Biochemist: The target is a putative restriction endonuclease domain-containing protein from Actinomycetes: MPGSVEAIQHVDLDLELVPADQPGHSRRPDLVVVHRSAVERVHAERGLLRASEALLVVEIVAPGSQRTDSVAKRGEYADAGIPHHWIVDITEPVSLVACHLAGDIGYQDDGAVTGTFTATEPLPVRIDLIALL

The starting minibinder has 84 residues: EYNLGPALANPSKLFSPGSNFSIHYSFDEENGKMIVTIRVYDGGDELEKYELEYDEDSEEEYKKVYKEQKKLMKKIKKYIKKNQ

Where does it sit?

Structural biologist: All structures and binding effects here are computed, not measured. The binder's first strand pairs with target A7 and Q9. On its first helix, L4 and L8 cover a hydrophobic target patch including L31, W86, V125 and I127.

Biochemist: What do E1L and A7I do to the binder?

Structural biologist: The mutant is predicted to bind more weakly. N-terminal L1 gains packing on target P124 through R126, and helix residue I7 on target Q9. However, the pose shifts, and binder Y2 loses its backbone bond to target R126.

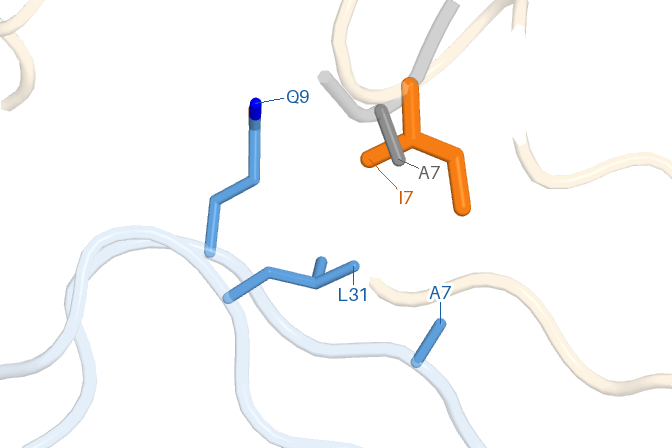
A7I near target A7, Q9 and L31, with the old side chain gray, the new orange and the target blue. These views use one predicted model apiece and draw its polar contacts as dashes; the discussion ignores those that don't recur across predictions.

Biochemist: And L8E with Y25H?

Structural biologist: This pair is predicted to bind more weakly, with no reliable pose. Y25 lay against target A7 and Q9, and L8 in the hydrophobic patch, where burying a charge is probably costly.

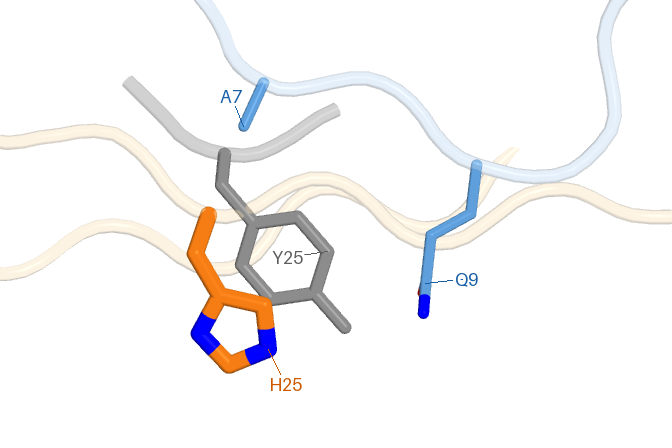
Y25H, laid onto the earlier pose, near target A7 and Q9.

Biochemist: What about E1P, K13M and I23R?

Structural biologist: Predicted binding is far weaker, and the placement uncertain. Methionine cannot keep loop residue K13's salt bridge to target D30, and arginine puts charge where the strand pairs with target Q9, but neither is isolated as the cause.

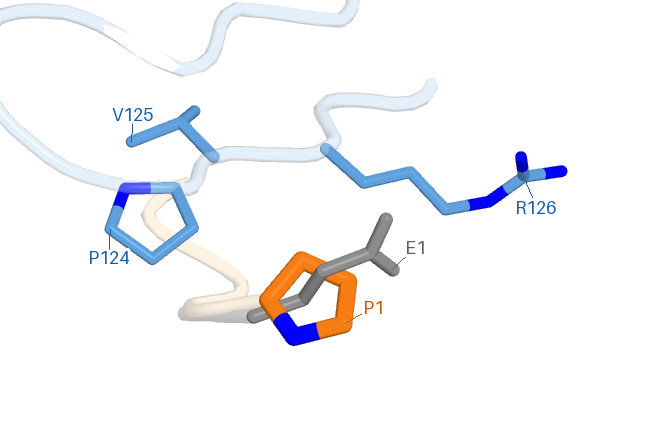
E1P near target P124, V125 and R126.

Biochemist: K13L, I23H and H24W?

Structural biologist: This mutant is also predicted to bind far more weakly, without a dependable pose. Leucine cannot bridge to target D30, and tryptophan may crowd the strand where H24 hydrogen-bonded to target E6.

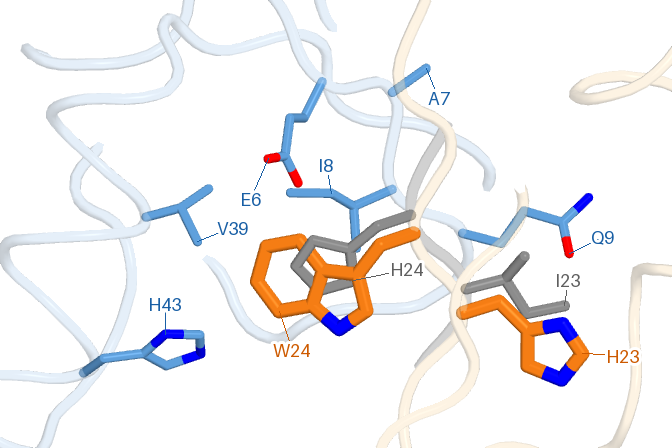
H24W and I23H near target E6 through Q9, V39 and H43.

Biochemist: How do I23L, Y25K and D45V fare?

Structural biologist: Modelled binding is far weaker, and no clear pose emerges. Two changes alter the pairing strand, while valine removes the charge D45 offered target R46. Any could contribute.

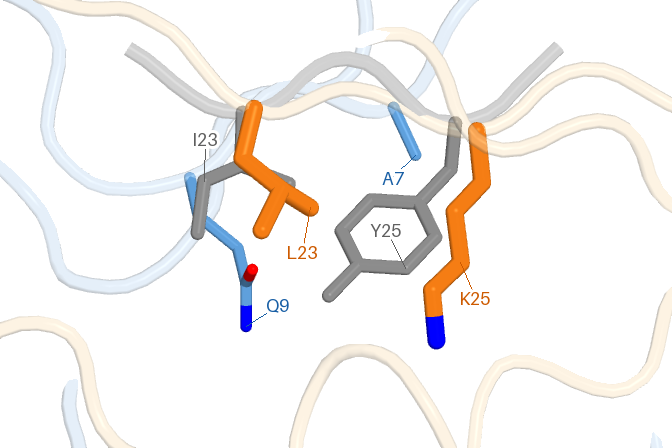
Y25K and I23L near target A7 and Q9.

Biochemist: And F21I with G44Y?

Structural biologist: The mutant is predicted to bind far more tightly and becomes the running best. Loop residue G44 only grazed target R46; tyrosine rests against target V42, H43 and R46 and hydrogen-bonds to the backbone of R46 and G47, plausibly adding an anchor. As the pose shifts, strand position 21 trades packing on target H10 for a backbone bond to Q9, so either change may help.

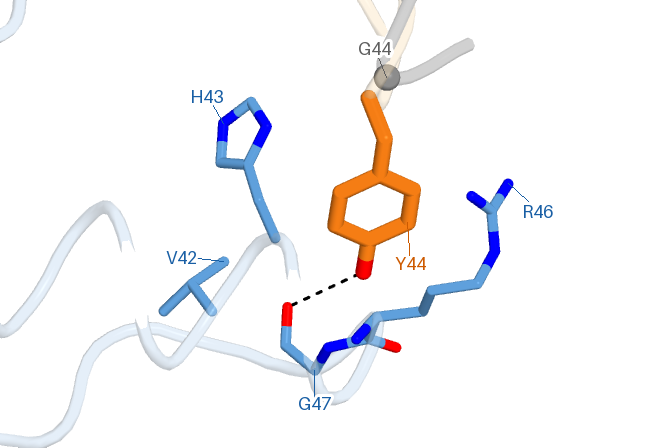
G44Y near target V42, H43, R46 and G47, with the old binder laid onto the new pose.

Biochemist: P17Q, N20Y, H24L and Y62D?

Structural biologist: That combination is predicted to bind far more weakly than the running best. Y20 gains a hydrogen bond to target H43, but positions 17, 24 and 62 lose theirs to target R28, S4 and R126, respectively, which may outweigh it.

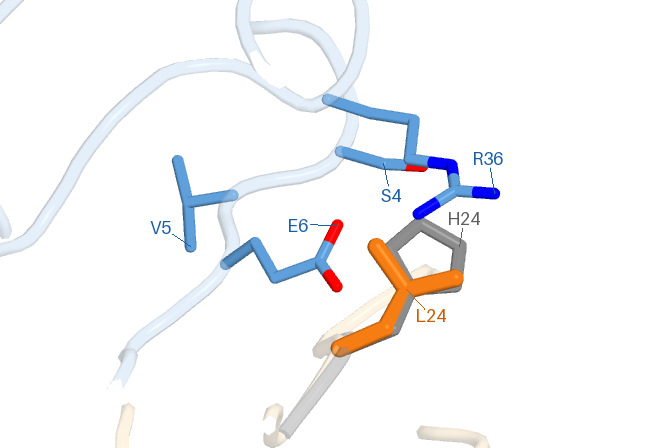
H24L near target S4, V5, E6 and R36.

Biochemist: What about Y25L, S26A and D28E, along the first strand?

Structural biologist: Predicted binding is tighter, so all three carry forward. The strand pairing shifts: position 25 bonds to target A7 instead of V5, and I23 regains target Q9. A26 meets target E6, while E28 only skims S4. This alignment may suit the target's strand better.

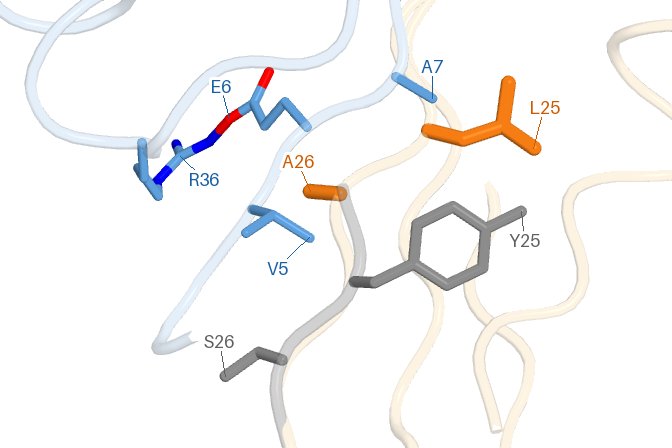
Y25L and S26A near target V5, E6, A7 and R36, with the old binder laid onto the new pose.

Biochemist: And L4D, I23V, A26L and E59V?

Structural biologist: This mutant is predicted to bind more weakly. V23 keeps its backbone bond and L26 adds target R36. However, D4 largely gives up target W86 and V125, unlikely partners for a charge, and the second helix loses E59's salt bridge to target R126.

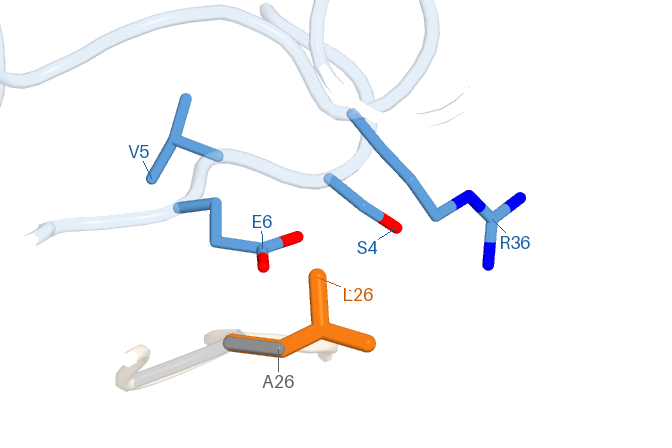
A26L near target S4, V5, E6 and R36.

Biochemist: G5Q, A7L, S16K and E30K?

Structural biologist: The mutant is predicted to bind more tightly, making it the running best. On the first helix, Q5 reaches the backbone of target D128, which glycine did not, and L7 packs against target A7, Q9 and L31. Neither lysine makes lasting contact, so the helix changes seem the likelier contributors.

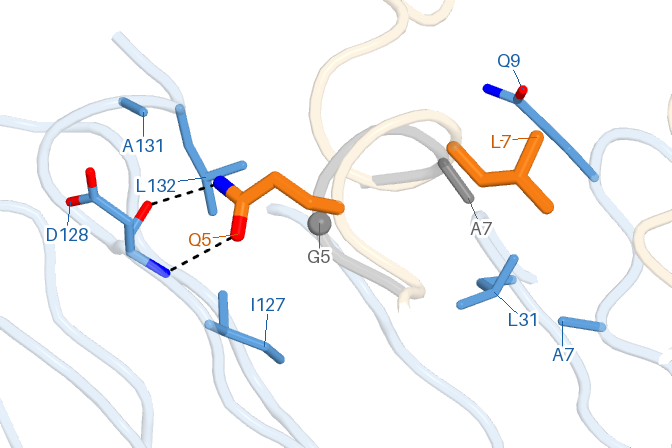
A7L and G5Q near target A7, Q9, L31, I127 and D128.

Biochemist: What do Y41V and Y44E do?

Structural biologist: Predicted binding is about the same, and neither is kept. Strand position 41 loses target H43, and position 44 exchanges its packing and hydrogen bonds for a salt bridge to target R46. That and a new bridge from binder R39 to target E6 may compensate.

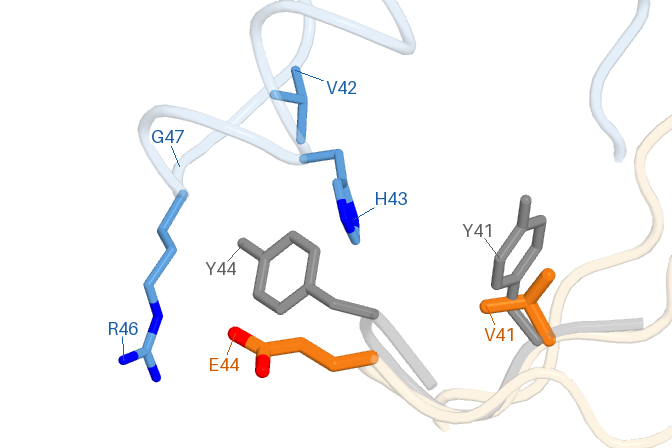
Y44E and Y41V near target V42, H43, R46 and G47.

Biochemist: And E1D, Y2E and F15L?

Structural biologist: This trio is predicted to bind more weakly. Each smaller side chain reaches less of the target: D1 loses the salt bridge to target R126, E2 loses target P2 and V5, and L15 loses target Q9.

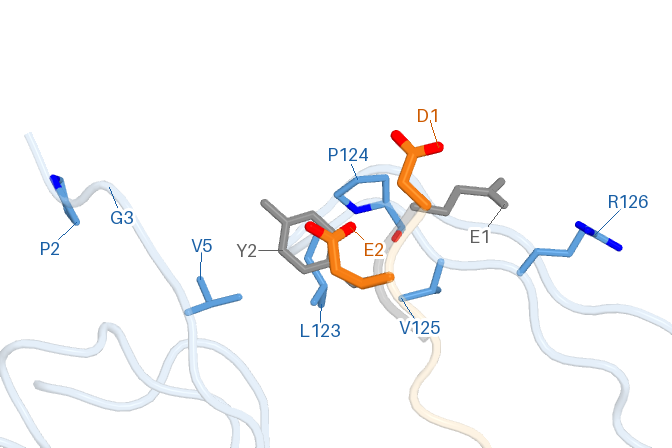
Y2E and E1D near target P2, V5, L123, P124 and R126.

Biochemist: A9W with S19H?

Structural biologist: Computed binding is essentially unchanged, so the running best stays. Both positions had marginal contact; now W9 engages target Q9 and H19's backbone bonds to target R28. Binder L8 leaves target L31 and V58, perhaps cancelling the gains.

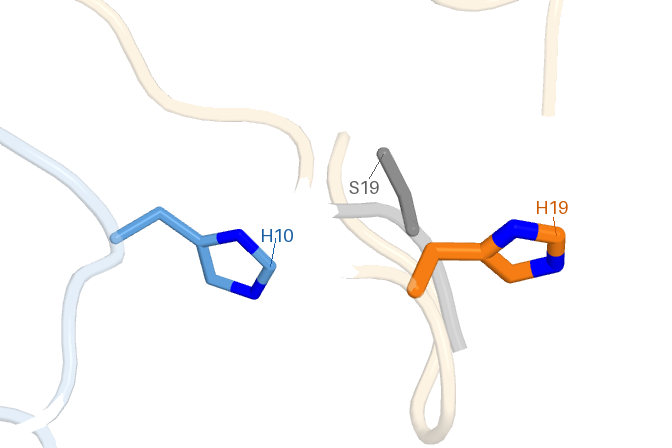
S19H near target H10.

Biochemist: How about E1W and Y44W?

Structural biologist: The mutant is predicted to bind more weakly. Both tryptophans pack broadly, but position 1 loses its salt bridge to target R126, and position 44 its hydrogen bond to target R46. Bulk apparently does not replace those polar contacts.

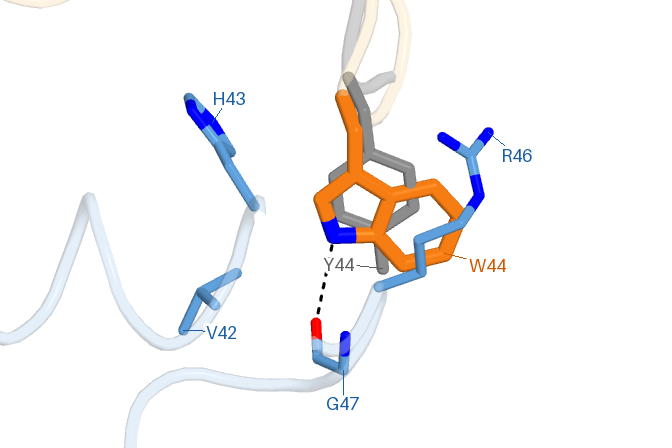
Y44W near target V42, H43, R46 and G47.

Biochemist: And K13G with Y66V?

Structural biologist: This pair is predicted to bind more tightly and is kept. Neither loop position 13 nor helix position 66 holds a stable target contact just before or after the change, so the contacts do not explain it.

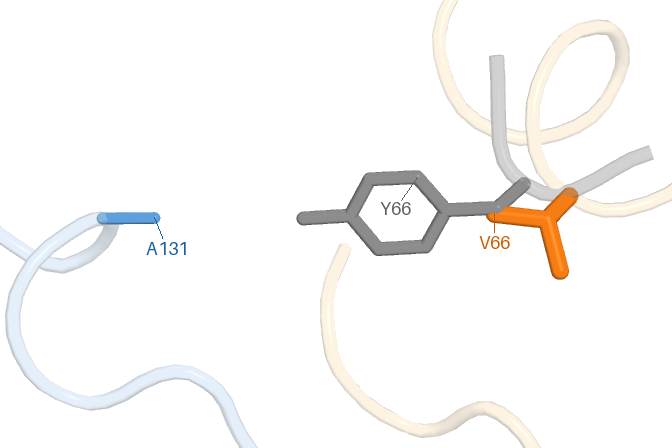
Y66V near target A131.

Biochemist: Y2Q, S19D and E28Q?

Structural biologist: Binding is predicted to be weaker. Q2 keeps its backbone bond to target P124 but loses V5, and neutral Q28 forfeits the salt bridge to target R36. Position 19 stays peripheral, so those losses are the likelier causes.

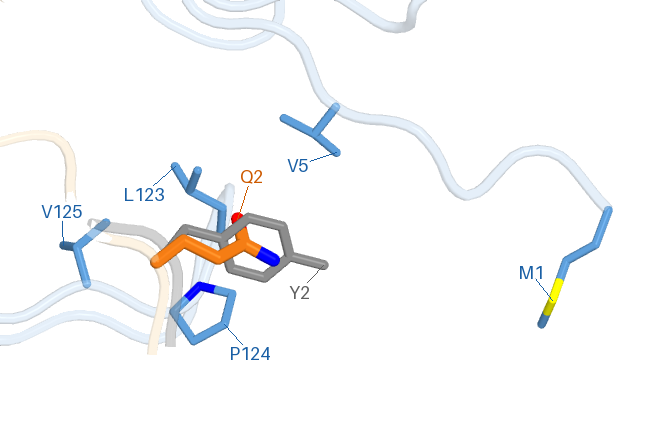
Y2Q near target M1, V5, L123, P124 and V125.

Biochemist: Which design is best overall?

Structural biologist: The one carrying G5Q, A7L, K13G, S16K, F21I, Y25L, S26A, D28E, E30K, G44Y and Y66V, predicted to bind far more tightly than the start: EYNLQPLLANPSGLFKPGSNISIHLAFEEKNGKMIVTIRVYDGYDELEKYELEYDEDSEEEYKKVVKEQKKLMKKIKKYIKKNQ

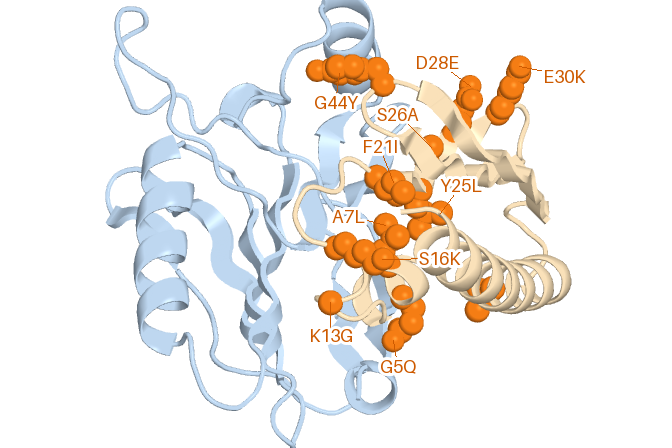
The final complex, target pale blue and binder pale orange, with changed side chains as orange spheres.

Biochemist: What does this target want from a binder?

Structural biologist: The predictions favor a strand whose I23, L25 and F27 pair through their backbones with target Q9, A7 and V5, with H24 hydrogen-bonding to target E6. They favor leucines at binder positions 4, 7 and 8 over the hydrophobic patch, and glutamine at 5 reaching target D128.

Around that core, they favor tyrosine at binder position 2 and glutamates at 1 and 28, facing target R126 and R36. Position 44 should engage target R46, through tyrosine or possibly glutamate.

They disfavor acids at binder positions 4 and 8, positive charges at 23 and 25, bulky or nonpolar replacements for H24, and tryptophans at 1 and 44 together. Because every mutant combines changes, each single-position preference remains an inference.